This site poses the problem of covering exposed hydrophobic side chains that sit among lysines and arginines. Burying the greasy part can pay well, but any charge buried along with it loses its water and needs a partner. The target was a DUF4219 domain-containing protein from Neocallimastix californiae, possibly just one domain of it, and the design was an 87-residue minibinder.

Target sequence: MSINNNENIISSNKFLNGSNYRIWYDSIKTVVEQLELEEYLEKDVVQELYDNDPTNIEAIKKAKRENKRVRLIIINSITPKIHEDIRGIEAASAIIESLKTEYNSEANDLTQWINKLTTIKARTENEIPTTCKKMIKIFSNMKEAKAPMEEKEKVKYFLRALPTSYKSKFILDSDIIVDSLYNKIKEDLKL

Starting binder: MSEAFIKAFDKALELDDEDGEYVNFGDNEEIIYEYLDRFLSAIGLTRDDLSDDEVANLKSMVIDALEVLTIKQIEIAIEGFKEFYNQ

Predicted structure:
């Protein structure tokens, strides 16, 4: 999924920022794949060639040249401020790992979302609509971050968040999905 | 402008200059802007012809060139920049 070009968010959709690492990386990978240089994003090709046979001078020289080309492609897609953070890193793959560590927040976001899911509870029937909406938003955020939760897990957290006495009102199929359960709740609460 | 720079950079890399010398610029802004101005002059521009954002982006690419290209390769890149910008 690409960032919408018509939105003027902190950075353009060609430049790396705190919210677009995956989309940014996919665009870099597409350009680099067209050049048949995708290895340079995944490993230190120069070092690998040297470790394998340090006398393979022409292959090592070619790899150094290709690595520099991939480096410039990456640098052309980051802001000068981000460039300062990765200056001095020679291998394009090491630059990618550094940027992934700093800007790929999916793992940190996922941990925070799971923590929220385990603590979200409606104490009363009045809190149920807000509670359900919060949980559905978290499931949607996880899907957009390419880490969708399995449907049975979603249902487990969804039911845990309801008052215990309220859950007893429903006879539920083992195959129930969150959308169907939420619709039943909305009908019951006349929403 | 970025496309012409990338093409010029690629052309400079064709020179095998393994024993070549590098610009010793460290964090010296005067040296960086000297080379930035050389690239712009090759295409008939000065920094005043560019927005602050355009200058910053070109500066970033010039810094990369200074870090990874030898002096001879940079001279080729400057000449190539003129060539590819005018295409």
């Amino acid at each position: 999924m690409s960032i919408n070009n018509n939105e003027n968010i902190i950075s353009s959709n060609k430049f790396l920022n705190g919210s677009n690492y995956r989309i940014w990386y996919d665009s870099i990978k597409t350009v680099v794949e067209q050049l048949e240089l995708e290895e340079y994003l995944e490993k230190d090709v120069v070092q690998e060639l040297y470790d394998n046979d340090p006398t393979n001078i022409e292959a090592i020289k070619k790899a150094k040249r290709e690595n520099k080309r991939v480096r410039l492609i990456i640098i052309n897609s980051i802001t000068p401020k981000i460039h300062e953070d990765i200056r001095g890193i020679e291998a394009a793959s090491a630059i990618i790992e550094s940027l992934k560590t700093e800007y790929n927040s999916e793992a940190n976001d996922l941990t925070q979302w799971i923590n929220k899911l385990t603590t979200i509870k409606a104490r009363t029937e009045n809190e149920i609509p807000t509670t359900c909406k919060k949980m559905i938003k978290i499931f949607s955020n996880m899907k957009e971050a390419k880490a969708p939760m399995e449907e049975k897990e979603k249902v487990k957290y969804f039911l845990r968040a309801l008052p215990t006495s309220y859950k007893s009102k429903f006879i539920l199929d083992s195959d129930i999905i969150v959308d169907s359960l939420y619709n039943k709740i909305k009908e019951d609460l006349k929403l | 402008m970025s496309e012409a720079f990338i093409k010029a950079f690629d052309k400079a890399l064709e020179l095998d200059d393994e024993d070549g010398e590098y610009v010793n610029f460290g964090d010296n802004e005067e040296i960086i802007y000297e080379y930035l101005d050389r690239f712009l002059s090759a295409i008939g521009l000065t920094r005043d012809d560019l927005s602050d954002d355009e200058v910053a982006n070109l500066k970033s690419m010039v810094i990369d060139a200074l870090e990874v290209l030898t002096i001879k390769q940079i001279e080729i890149a400057i000449e190539g920049f003129k060539e590819f910008y005018n295409q």

The structures and effects described here are a model's predictions, plausible but never checked by experiment.

The binder lay against a mostly helical surface, using chiefly its helices 1 and 3. The target's L72 and I75 supplied the hydrophobic part, with N76 and H83 nearby and K61, R65, K68, R69, R71 and R87 providing positive charge. Each trial was compared with the baseline, meaning the best design up to that point.

Trial 1 was D10V, in binder helix 1, where the aspartate packed against the target's R69 and formed a salt bridge with it. The predicted result was a large regression from the baseline. The model could not place the variant on the target with confidence, so there were no new contacts to read. Valine has no charge to offer an arginine, and losing that pairing was the likely cost.

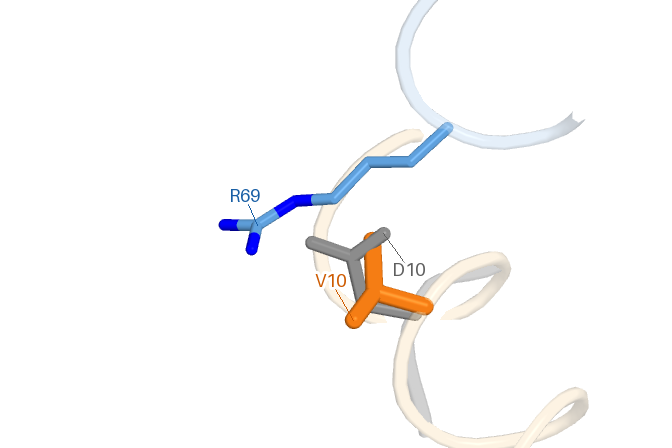
D10V laid onto the baseline's pose near target R69, with the old side chain gray, the new one orange and target residues blue. Throughout, dashed lines are the polar contacts of just the one model drawn; the description keeps to bonds found in a majority of the models.

Trial 2, D10Y, swapped the same partner of target R69 for an aromatic residue. With this edit, the binder appeared in the model to bind far less tightly, and no reliable pose emerged. Tyrosine can stack on an arginine and hydrogen bond through its hydroxyl, but apparently neither ability made up for the carboxylate.

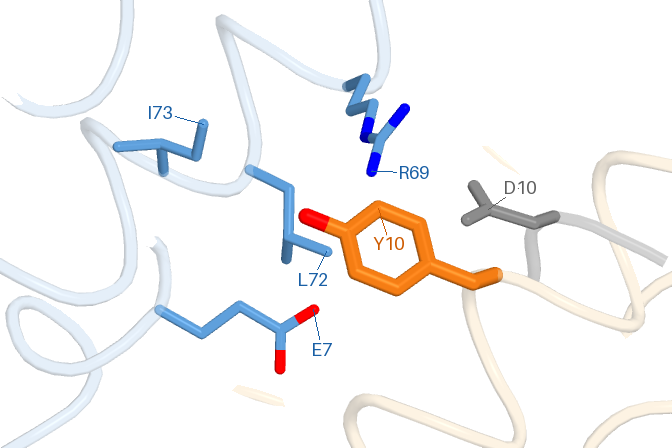
D10Y with target residues E7, R69, L72 and I73.

Trial 3 was L13F, about a turn further along helix 1, where the leucine rested on the target's R65 and K68. Relative to the baseline, the edit made for a much poorer predicted binder, with no dependable binding geometry. Leucine suits the hydrocarbon stems of arginine and lysine, and a wider, stiffer ring may not have fitted between them.

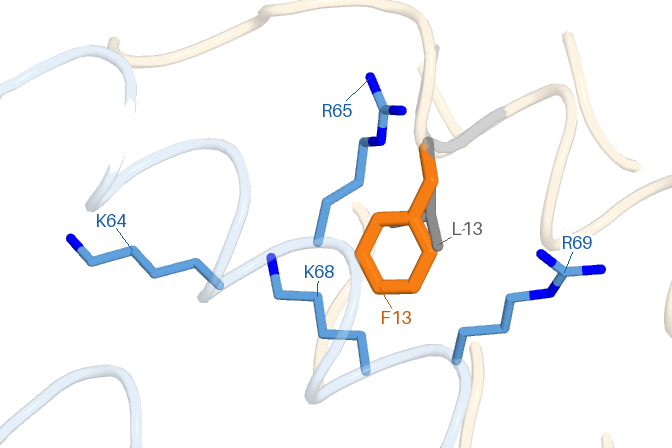
L13F laid onto the baseline's pose, with target K64, R65, K68 and R69.

Trial 4 tried S60G in binder helix 3, where the serine hydrogen bonded to the target's H83. Binding dropped sharply, per the model, which found no convincing placement. Glycine removes the hydroxyl and also makes a helix more flexible, and either could have done the damage.

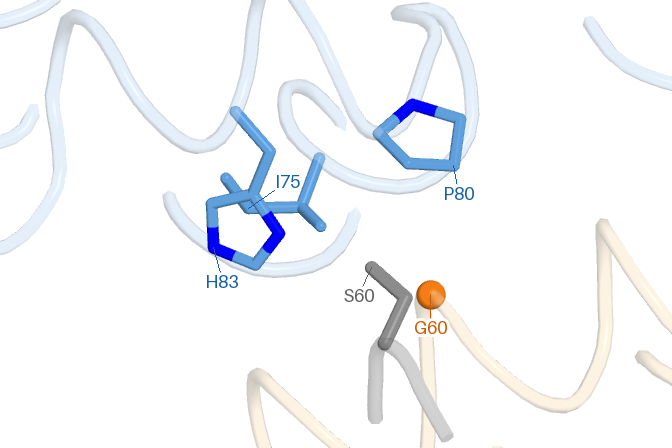
S60G with target I75, P80 and H83.

Trial 5 was M61L, at the next binder position, where the methionine only grazed the target's L72 and N76. Against the baseline, this variant won on predicted affinity by a wide margin, and it became the new baseline. The leucine packed against N76. Being branched and less flexible than methionine, it probably presented a better-defined surface at a lower cost in ordering, although that modest contact change did not fully explain so large a gain.

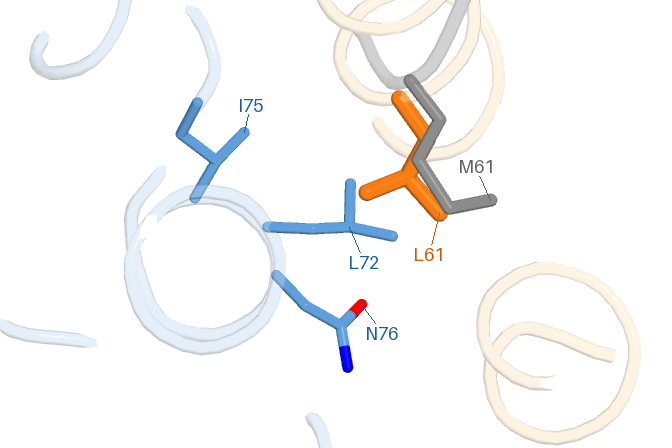
M61L with target L72, I75 and N76.

Trial 6, D10W, returned to the binder aspartate that paired with target R69, now with L61 in place. The prediction was a major step back from the baseline, without a trustworthy pose. Valine, tyrosine and tryptophan differ greatly in size and shape, so their shared lack of negative charge was the simplest explanation for all three results.

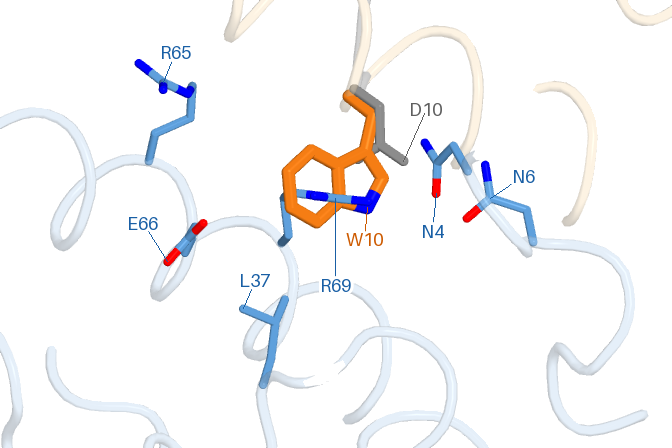
D10W laid onto the baseline's pose, with nearby target residues including R65, E66 and R69.

Trial 7 was E67Y, in binder helix 3, where the glutamate formed a salt bridge with R87 in a target loop. With tyrosine there, the binder was expected to hold the target much less tightly, and its position became uncertain. As at binder position 10, a ring seemed a poor substitute for an acid facing an arginine, though the added bulk may also have contributed.

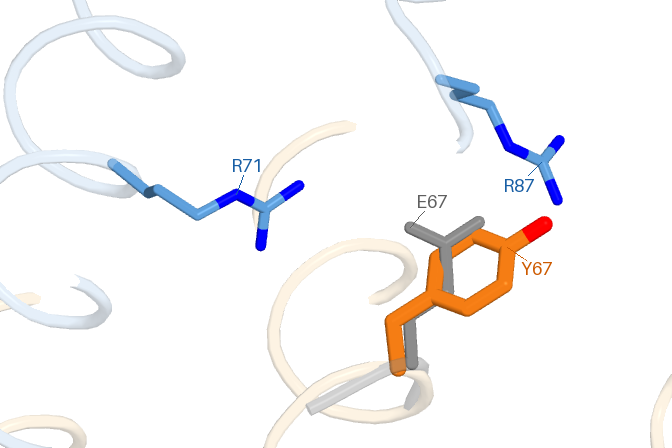
E67Y laid onto the baseline's pose, with target R71 and R87.

Trial 8, E18G, altered a binder loop. This glutamate had formed a salt bridge with the target's K61 in the starting design but only brushed it in the current baseline. The edit gave a roughly equivalent predicted binder and was not kept. Glycine made no steady contact, and the binder's D16 also lost its salt bridge to K61. Those pairings probably added little, as is common for flexible charges that stay surrounded by water.

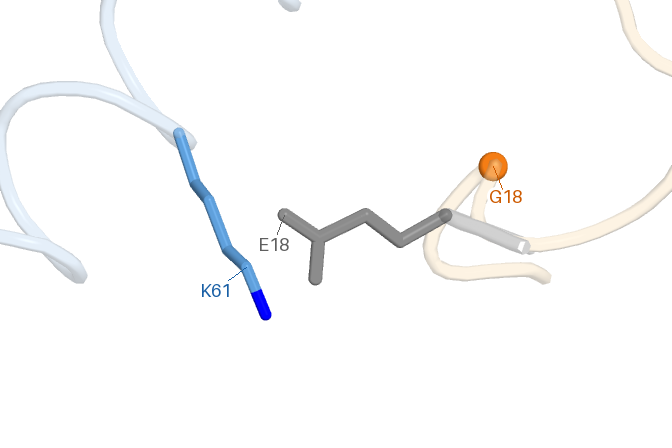
E18G with target K61.

Trial 9 tried D64Y in binder helix 3, where the aspartate formed a salt bridge with the target's R71 and lay against its L72 and I75. Modelled binding rose, and the edit was carried forward alongside M61L. The tyrosine packed on R71, L72 and I75 and hydrogen bonded to the backbone of target K68, while the binder's I63 lost contact with target H83 and R87. Unlike the acid at position 10, this one had been pressed against hydrophobic side chains. A ring likely covered them better, with its hydroxyl still finding a polar partner.

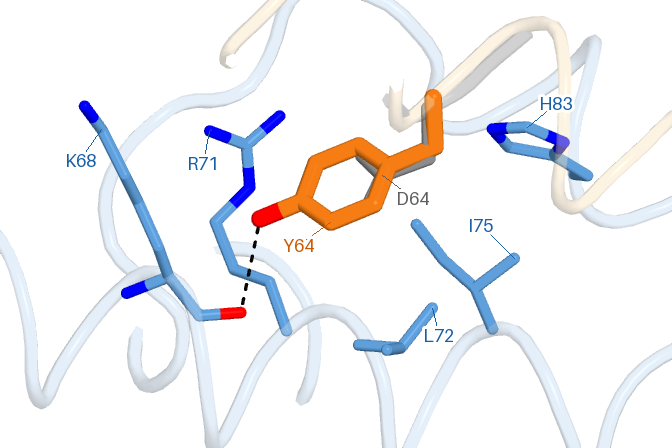
D64Y with target K68, R71, L72, I75 and H83.

Trial 10 was Y64L, replacing the binder tyrosine that covered target R71, L72 and I75 and reached the K68 backbone. The variant lost to the baseline on computed affinity, so tyrosine stayed. Leucine packed on the same side chains but could not make the hydrogen bond. The binder's I63 regained target H83 and R87, while its S2 and I6 lost their hold on target N76. Hydrophobicity alone seemed insufficient, with the hydroxyl, the ring's reach or both accounting for the difference.

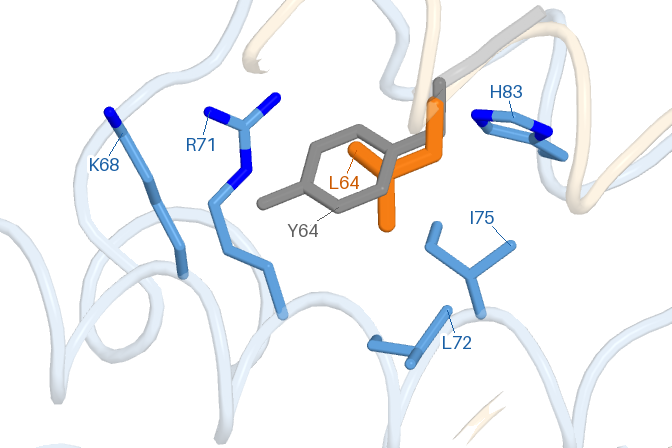
Y64L with target K68, R71, L72, I75 and H83.

Trial 11 was I6L, in binder helix 1, where the isoleucine packed on the target's L72 and N76. The model showed essentially no change from the baseline, and isoleucine was retained. Leucine touched the same residues, suggesting that this spot accepted an aliphatic side chain of that size wherever it branched.

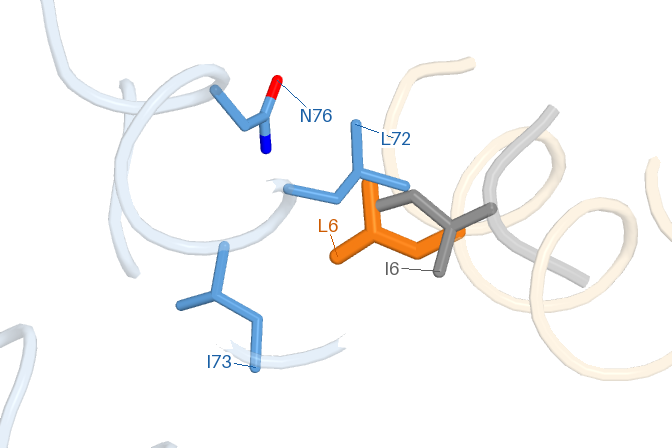
I6L with target L72, I73 and N76.

Trial 12, E67D, shortened the binder glutamate that now both packed against target R87 and formed a salt bridge with it. With aspartate, the binder was predicted to bind about as tightly, and the baseline stood. The salt bridge survived, and although the direct packing went, the binder's I63 picked up contact with R87. Taken with E67Y, this suggested that the charge mattered more than the acid's exact length.

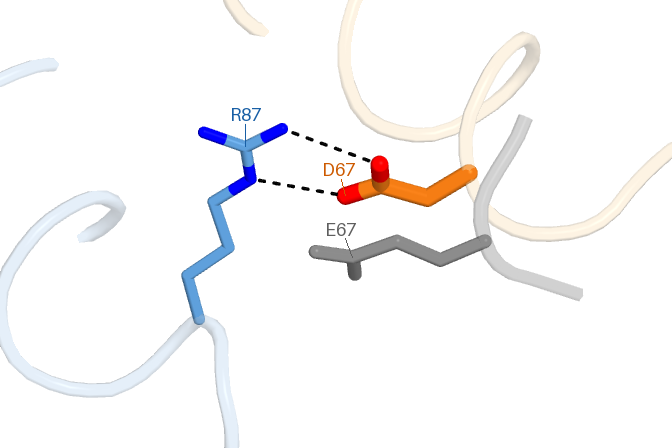
E67D with target R87.

Trial 13 was S60N, at the binder serine that by now packed on the target's P80 as well as hydrogen bonding to H83. The edit produced a poorer predicted binder and was dropped. Yet asparagine kept those interactions, packed on H83 and added hydrogen bonds to the backbone of target I75 and I78. Elsewhere, binder I63 gained contact with H83 and binder L13 lost target R69. The contacts did not explain the decline, though burying a larger polar group might have cost more than its bonds returned.

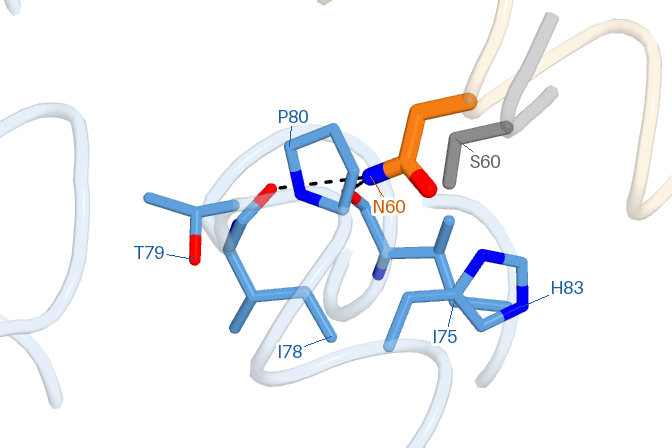
S60N with target I75, I78, T79, P80 and H83.

Trial 14 tried L61F, where the binder leucine now rested on the target's I75 and N76. Binding held about steady, per the model, and leucine remained. The ring reached target L72 as well, and binder I63 gained target R87. However, the binder's F5, L13 and S60 lost their packing on target L72, R69 and P80, respectively. The larger residue seemed to redistribute contact without a net benefit.

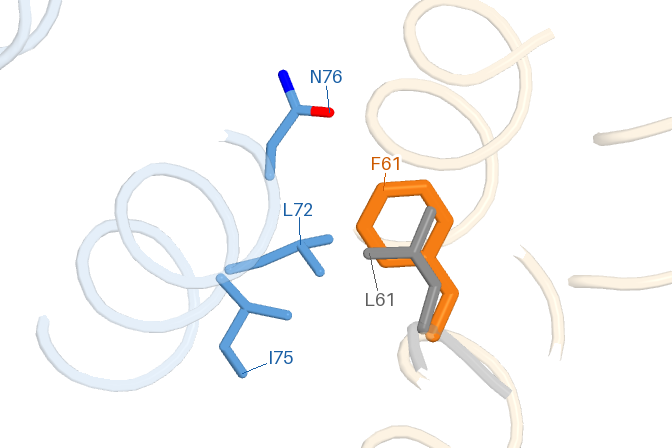
L61F with target L72, I75 and N76.

Trial 15 was S2T, at the start of binder helix 1, where the serine hydrogen bonded to the target's N76 in the baseline. This variant lost heavily on predicted affinity. Threonine scarcely reached N76, and a new contact between binder E18 and target K61 did not compensate. The extra methyl may have turned the hydroxyl away from its partner, though the loss was large for such a small change.

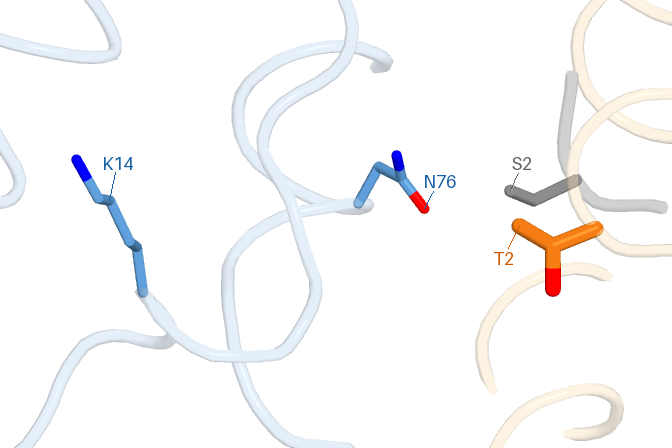
S2T with target K14 and N76.

Trial 16, Y64K, replaced the binder tyrosine that packed on target R71, L72 and I75 and bonded to the K68 backbone. The computed outcome was a steep regression from the baseline, with no well-defined complex. Lysine gave up the ring and would have put a positive charge near the target's K68 and R71, so repulsion probably compounded poorer packing.

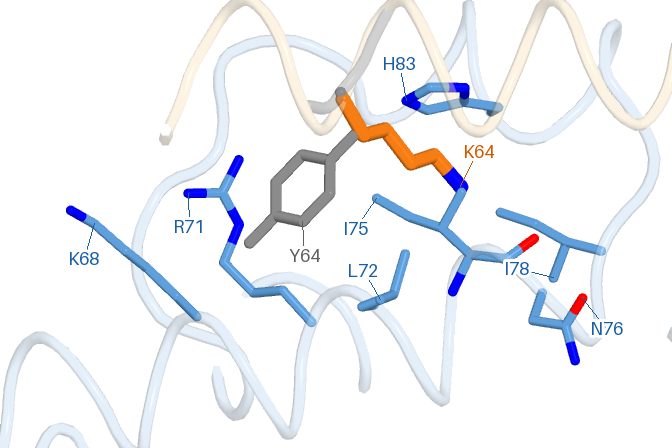
Y64K laid onto the baseline's pose, with target residues including K68, R71, L72 and I75.

The best design overall carried M61L and D64Y. It was predicted to bind far better than the starting design, and its interface was modelled with confidence.

Final binder: MSEAFIKAFDKALELDDEDGEYVNFGDNEEIIYEYLDRFLSAIGLTRDDLSDDEVANLKSLVIYALEVLTIKQIEIAIEGFKEFYNQ

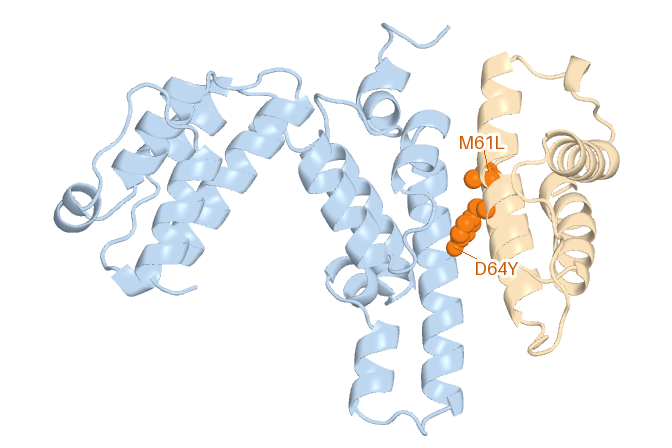
The whole final complex, with the target pale blue, the binder pale orange and the side chains that differ from the start as orange spheres.

For this target, the predictions favored a hydrophobic center over L72 and I75, with acids facing R69 and R87. In the binder, that meant leucine or phenylalanine at 61 in preference to methionine, isoleucine or leucine at 6, and tyrosine at 64, where it could both pack and hydrogen bond to the target backbone. The binder's F5, F9 and V68 also packed on target L72 or K68, but were never varied. Around that center, the model preferred aspartate at binder position 10, either acid at 67, leucine at 13, and serines at 2 and 60 for the target's N76 and H83. The binder's loop contacts with target K61 looked dispensable.

The predictions argued against uncharged replacements at binder positions 10 and 67, phenylalanine at 13, lysine at 64, and even small departures from the two serines. They favored judging each acid by its surroundings, since the one lying on the target's hydrophobic patch was worth trading for a ring, while those paired with R69 and R87 were worth keeping.